Designing a minibinder against a Trichomonas vaginalis DNA polymerase

The starting design is a 63-residue minibinder with three strands and a helix, set against DNA-directed DNA polymerase from Trichomonas vaginalis. Its third strand pairs with a target strand, while its helix lies across a largely hydrophobic surface. All structures and outcomes here are computed, so read every effect on binding as a prediction rather than a measurement.

Target sequence, possibly just one domain: MLSDNMKQKSKKKLIADFDTVSLYPSAIARLYTLEGIPKVLKDEMLSTEYLMRHLFDDDQKEPIGEKFMSGFFVLIKITEIGIPRHFHLIVCDPELNPELNVPRSSNTCCLMYVDHITLQDLIKYQGVKCEVLQGYYYDGNRDMRIRDEVKKLFELKLKV

Starting binder sequence: MLRFTYPATDTDGRIFDADVTLREDPERGRATLIIESPEEYEIPGAALIGQVLPRVRQRLAEQ

The two are predicted to dock like this:
Amino acid sequence: MLSDNMKQKSKKKLIADFDTVSLYPSAIARLYTLEGIPKVLKDEMLSTEYLMRHLFDDDQKEPIGEKFMSGFFVLIKITEIGIPRHFHLIVCDPELNPELNVPRSSNTCCLMYVDHITLQDLIKYQGVKCEVLQGYYYDGNRDMRIRDEVKKLFELKLKV
Amino acid sequence: MLRFTYPATDTDGRIFDADVTLREDPERGRATLIIESPEEYEIPGAALIGQVLPRVRQRLAEQ
């Protein structure tokens, strides 16, 4: 006999590691949540050029169907690290990179998962070039209310 | 340590509660994201992380 309470205890755990600095927003304008059904990136969408154009280039972006991309989460393969910088945005997860024998925070070409914020920062601050291998995008509404409240708090601190 | 419940959306549009924990390791400059969700929702891990991560960023900014 199985009780309904015992059947409802089943949970699964997902664990992911990030560079702490990449989690703190550098621009308040990018603080919003993503609503809607996660959608699989199709082959023609799997490039940094496509993703940057459709999310960050207001002059060049096109809708995908009837909606605009609002964010993504993708697996990349870093193929080039441009002008050297010495901060730790790249994370070499050994489970994702079993053949590499380097520390997790190495500035090394590797596989990693990134969202739209981290990918933009990798390109901008480390000159990263990469292949986009797979991932998900979102095209639902953005919830701007918390971004607006954070902006108000930040402005109050500046008036001191 | 950051902890909250997030109303996540699966690939069929069903909404479920995901329990989110973020543990920071300041000495190593790392953070570990732990997401616990009911087993009956078969959402790919990347799709779940992708919708949770923006809320993590908002919660960190509110501190």
């Amino acid at each position: 006999m199985l009780s309904d309470n015992m059947k409802q205890k089943s949970k699964k755990k997902l664990i992911a590691d990030f560079d702490t600095v990449s989690l703190y927003p550098s621009a308040i304008a990018r603080l919003y949540t993503l609503e809607g059904i996660p959608k699989v990136l199709k082959d023609e969408m799997l490039s940094t050029e496509y993703l940057m154009r459709h999310l960050f280039d207001d002059d060049q972006k096109e809708p995908i169907g009837e909606k605009f991309m609002s964010g993504f989460f993708v697996l990349i393969k870093i193929t080039e690290i441009g002008i050297p910088r010495h901060f730790h945005l790249i994370v070499c997860d050994p489970e994702l990179n079993p053949e590499l024998n380097v520390p997790r925070s190495s500035n090394t070409c590797c596989l990693m998962y990134v969202d739209h914020i981290t990918l933009q920062d990798l390109i901008k601050y480390q000159g990263v070039k990469c292949e986009v291998l797979q991932g998900y995008y979102y095209d639902g509404n953005r919830d701007m209310r918390i971004r607006d409240e954070v902006k108000k708090l930040f402005e109050l601190k500046l008036k001191v | 340590m950051l902890r909250f419940t997030y109303p996540a959306t699966d690939t069929d549009g069903r909404i479920f509660d995901a329990d989110v924990t973020l543990r920071e390791d300041p000495e190593r400059g790392r953070a570990t994201l732990i997401i616990e969700s009911p087993e009956e929702y078969e959402i790919p891990g990347a799709a779940l992380i992708g919708q949770v991560l923006p809320r993590v960023r908002q919660r960190l900014a509110e501190q």

Backbone hydrogen bonds join alternate binder residues from G29 to E39 to the target stretch from T20 back to S10. In the helix, binder I49 and L53 meet target L14, F18 and F73, and binder R57 forms a salt bridge with target D115.

1. What do S37I in the third strand and G50A in the helix do? Together they are predicted to weaken binding, so the starting design remains the running best. Binder S37 pairs with the backbone of target K12, and binder G50 lies near target F73 and Y138. The variant cannot be placed reliably, leaving the cause open.

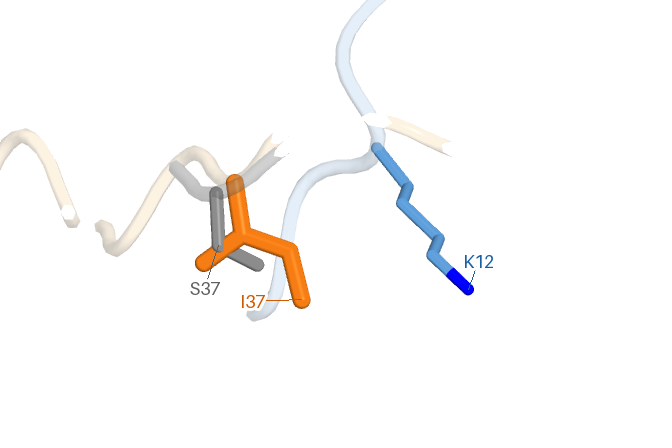
S37I beside target K12, with the old side chain gray, the new one orange and the target blue. Dashes in these pictures mark polar contacts in a single prediction; the text goes by what most predictions agree on, which may be fewer bonds.

2. How do I34V in the third strand and E42P in the following loop fare? Predicted binding is essentially unchanged, and neither is kept. The smaller valine still rests against target K13, and proline, like glutamate, only grazes target K12. Elsewhere, one salt bridge is lost and another gained.

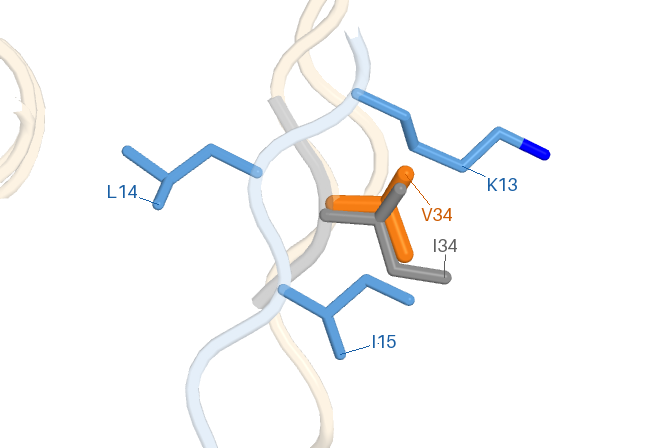
I34V with target K13, L14 and I15.

3. What follows from E24M in the second strand and E62P at the helix end? The pair is predicted to be neutral and is set aside. Methionine makes fuller contact with target T20, while proline gives up glutamate's contact with target I146. These effects may cancel, or both may be minor.

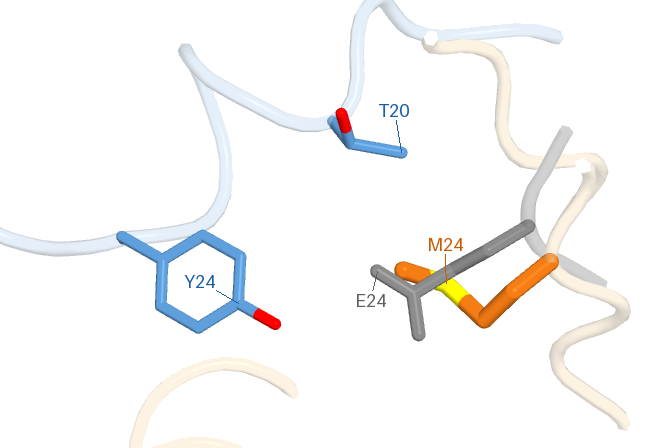
E24M with target T20 and Y24.

4. What about E36D in the third strand with P44I in the loop? This variant is inferior by the score. In the running best, binder E36 leans on target K13 and binder P44 on target Y136. A shorter acid or a looser loop might disturb these contacts, but the new arrangement is too uncertain to tell.

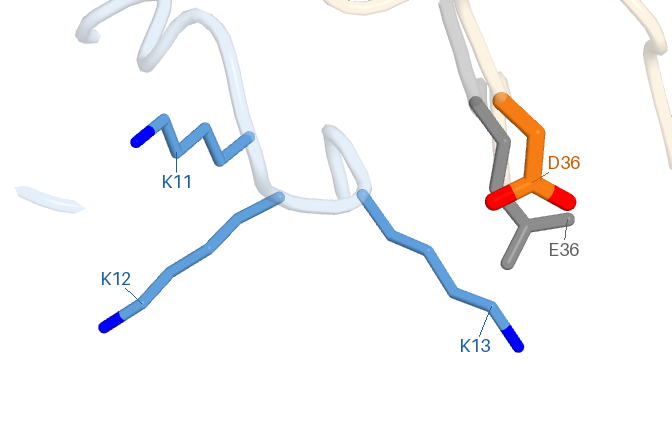
E36D with target K11, K12 and K13.

5. How does the helix respond to A47Y and Q58H? Predicted binding is greatly reduced. Binder A47 nestles against target P38 and Y136, and binder Q58 touches target L31 and I146. Tyrosine may be too large for alanine's niche, though no dependable pose emerges to confirm it.

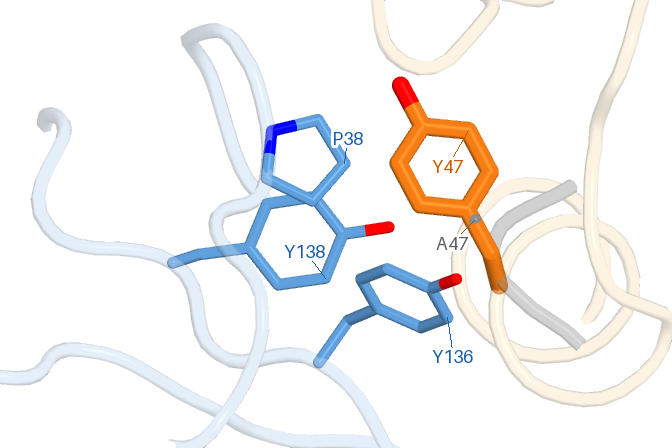
A47Y with target P38, Y136 and Y138.

6. What is the effect of I35L in the third strand and Q51F in the helix? They are predicted to be strongly deleterious. Binder I35 and Q51 lie against target L14 and Y138, respectively, and each also hydrogen-bonds through its backbone. Altered branching or a rigid ring could spoil that fit, but the variant's contacts are unresolved.

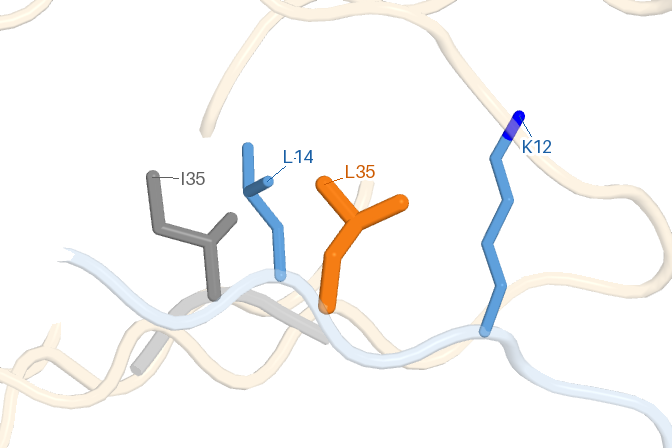
I35L, laid onto the earlier design's pose, with target K12 and L14.

7. Where do A31Q in the third strand and R55E in the helix lead? The variant is far inferior by the score and has no trustworthy placement. Binder A31 pairs with the backbone of target F18, and binder R55 touches target T33. Either added bulk at the strand pairing or the charge reversal could be responsible.

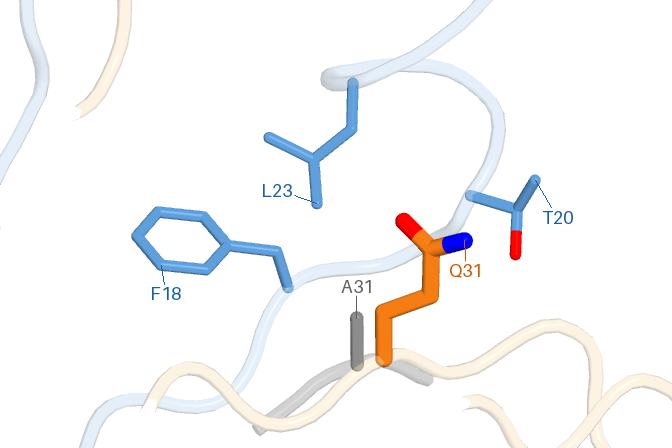
A31Q with target F18, T20 and L23.

8. What happens with G29R and R30E at the start of the third strand? Predicted binding is improved, making this the running best. Binder R29 keeps glycine's backbone pairing with target T20, and adds a salt bridge to target D19, contact with target V21 and F87, and a hydrogen bond to the backbone of target H88. Binder position 30 loses its salt bridge to target D17 but no longer puts a positive charge beside target R104. The new arginine's reach plausibly helps, although neither change is tested alone.

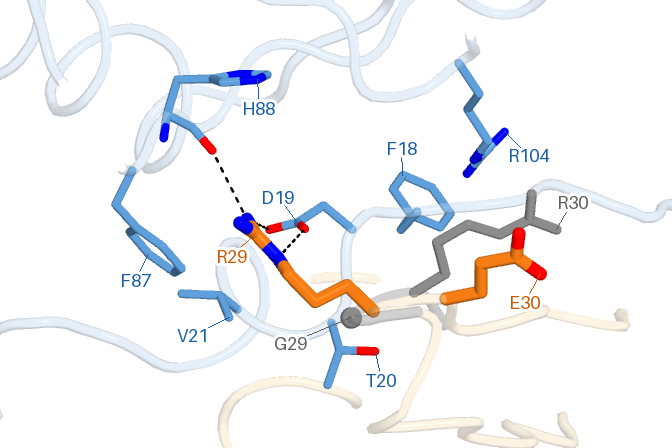
G29R and R30E with target D19, T20, V21, F87, H88 and R104.

9. What do the helix changes P54L and E62H bring? They are predicted to weaken binding sharply. In the running best, binder P54 sits against target L34, while binder E62 has no consistent partner. That makes the loss of proline the likelier cause, but there is no reliable model of the new interface.

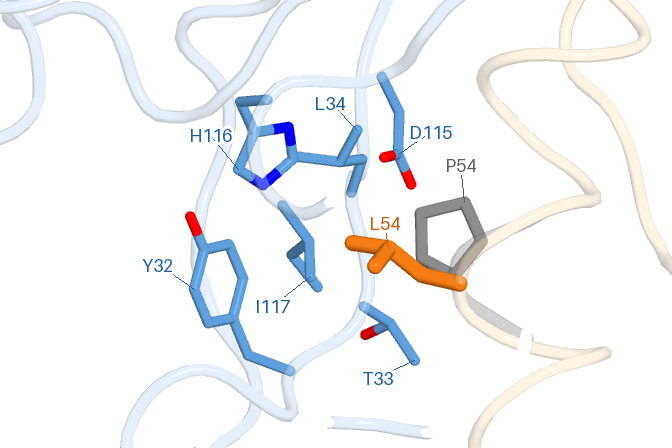
P54L with target T33, L34 and D115.

10. How do E24N in the second strand and L53K in the helix perform? Predicted binding is much reduced. Asparagine loses glutamate's hydrogen bond to target Y24. Lysine stays against target F18 and F73 but loses leucine's contact with target D115, so it may bury an unpaired charge. Binder R29 also loses its salt bridge and backbone pairing.

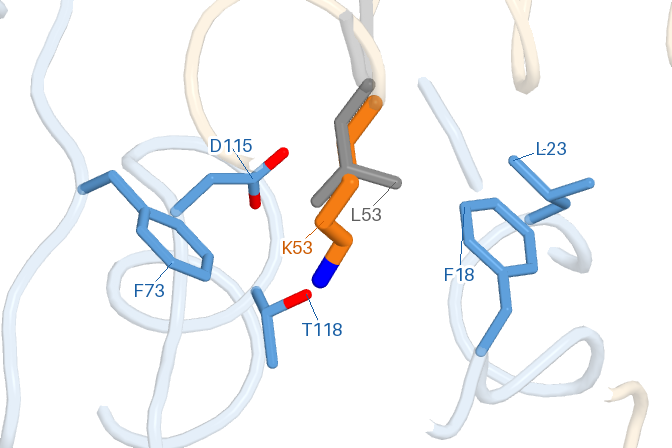
L53K with target F18, F73 and D115.

11. What comes of G45V and L60V in the helix? The pair is predicted to be highly deleterious. Binder G45 only brushes target L14, while binder L60 covers target L23 and Y24. Valine branches close to the backbone and generally suits helices poorly, a possible explanation that the uncertain pose cannot confirm.

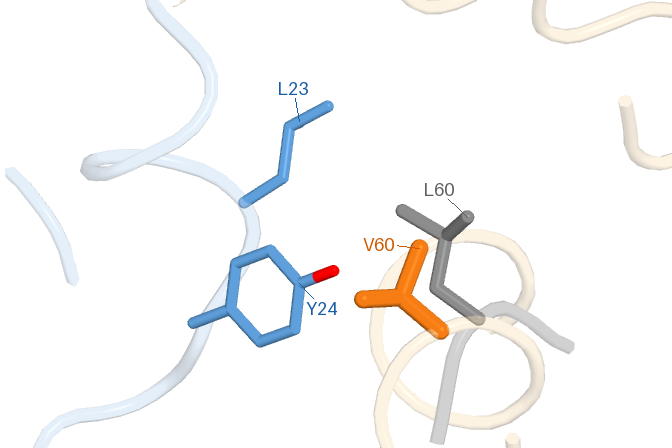
L60V with target L23 and Y24.

12. How does the design take E36S in the third strand and Q51S in the helix? It is inferior by the score. Binder S36 still touches target K13, and binder S51 keeps its backbone hydrogen bond to target Y138 but loses the packing there. Backbone pairing with target S10 and K12 and a salt bridge to target K11 also disappear, suggesting that this end of the interface loosens despite new loop contacts.

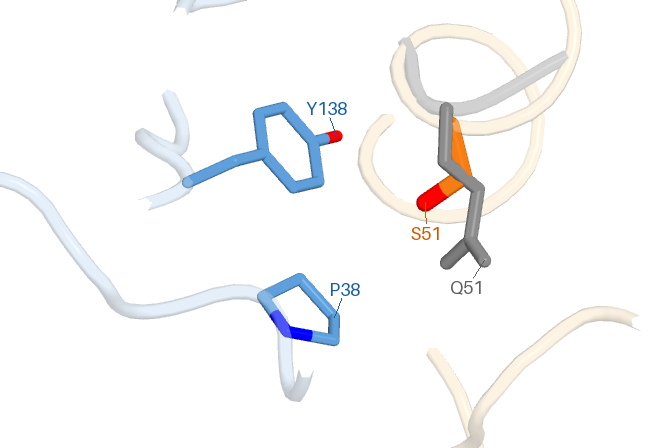
Q51S with target P38 and Y138.

13. What if S37Y in the third strand accompanies G50A in the helix? Predicted binding is reduced. Tyrosine keeps the backbone pairing with target K12 and adds side-chain contact, while alanine presses against target F73 and Y138. However, binder E39 loses contact with target K11, and binder Y41 its hydrogen bond to target K12. The added bulk may come at the loop's expense.

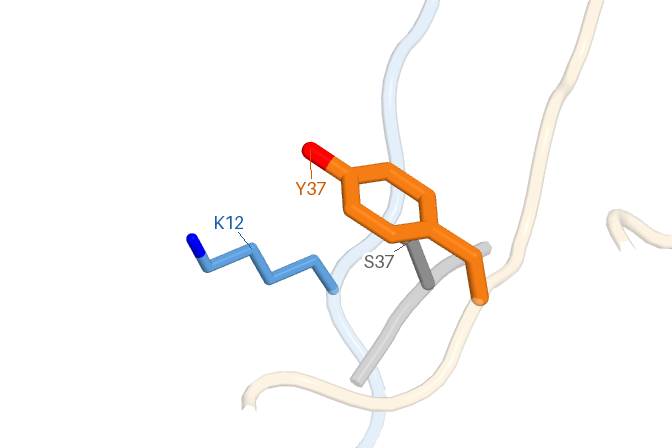
S37Y with target K12.

14. What results from P38Q at the end of the third strand and P44M in the loop? They are predicted to weaken binding greatly, and the variant's position is unclear. Binder P38 only skims target S10 to K12, while binder P44 meets target Y136. Removing both prolines may leave the link between strand and helix too flexible.

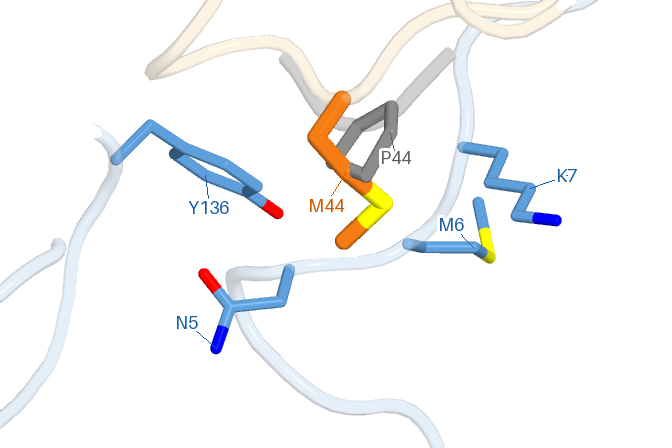
P44M with target N5, M6, K7 and Y136.

15. How do E30R and S37T in the third strand turn out? They are predicted to be beneficial, and both enter the running best. The restored arginine regains its salt bridge to target D17, despite the like charge of target R104 nearby. Threonine, which generally favors strands, keeps serine's backbone pairing with target K12, and binder E42 gains a salt bridge to that lysine. Either change could account for the gain.

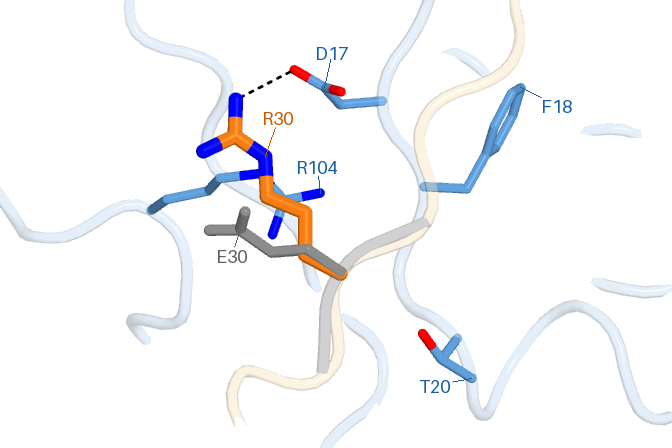
E30R with target D17, F18, T20 and R104.

16. What do Y6M in the first strand and E24Q in the second do? They are predicted to strengthen binding and are carried forward. Methionine lacks tyrosine's faint contact with target L34, while glutamine preserves the hydrogen bond to target Y24. Binder R57 gains contact with target P25 but loses a hydrogen bond to target T118. These contacts do not clearly explain the improvement.

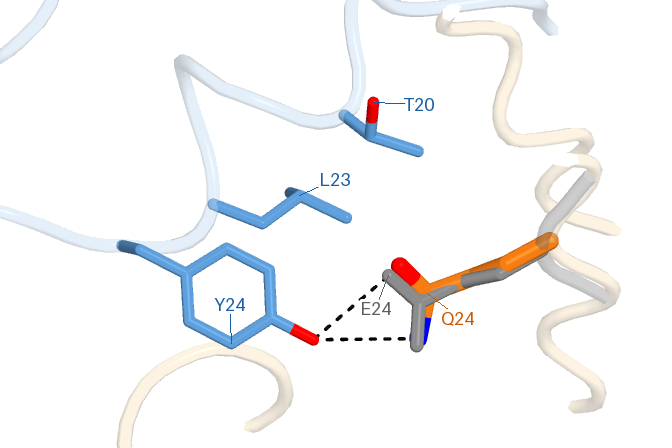
E24Q with target T20, L23 and Y24.

17. How do I34Y in the third strand and Q51L in the helix compare with the running best? They are predicted to be about neutral and are not kept. Tyrosine retains contact with target I15 but not K13. Leucine still meets target Y138 and also reaches target L34 and E35, without a net benefit for the pair.

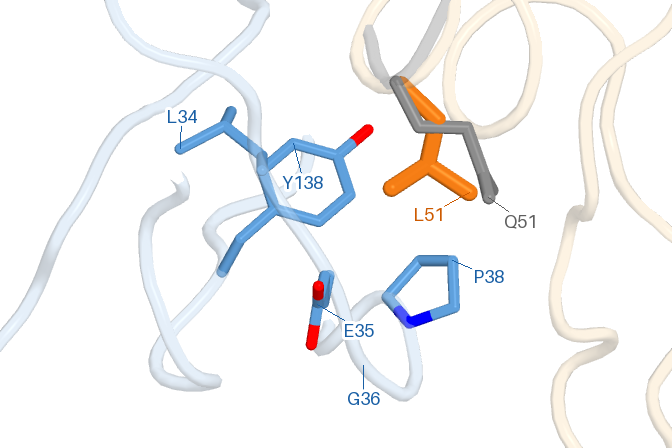
Q51L with target L34, E35 and Y138.

The overall best is variant 16, which carries Y6M, E24Q, G29R and S37T, with binder R30 restored. It is far superior to the start by the score, and its interface is predicted with confidence.

Final binder sequence: MLRFTMPATDTDGRIFDADVTLRQDPERRRATLIIETPEEYEIPGAALIGQVLPRVRQRLAEQ

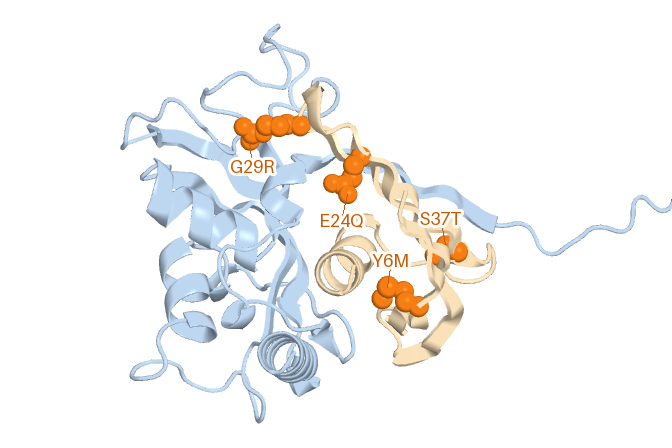
The final complex, with the target pale blue, the binder pale orange and the side chains that differ from the start as orange spheres.

The predictions favor a binder whose residues 29 to 39 keep their backbone pairing along target S10 to T20. The preferred combination has arginines at binder positions 29 and 30 facing target D19 and D17, and threonine at binder position 37. At binder position 24, glutamine or glutamate is long enough to hydrogen-bond to target Y24.

Along the binder's helix, the favored design keeps small residues at 45, 47 and 50, hydrophobic ones at 49, 53 and 60, and arginine at 57 to meet target D115. Binder position 34 appears tolerant of other hydrophobic side chains. Although paired changes leave individual causes uncertain, the predictions argue against bulk at binder positions 31 and 47, a positive charge at 53, and replacing the prolines at 44 and 54.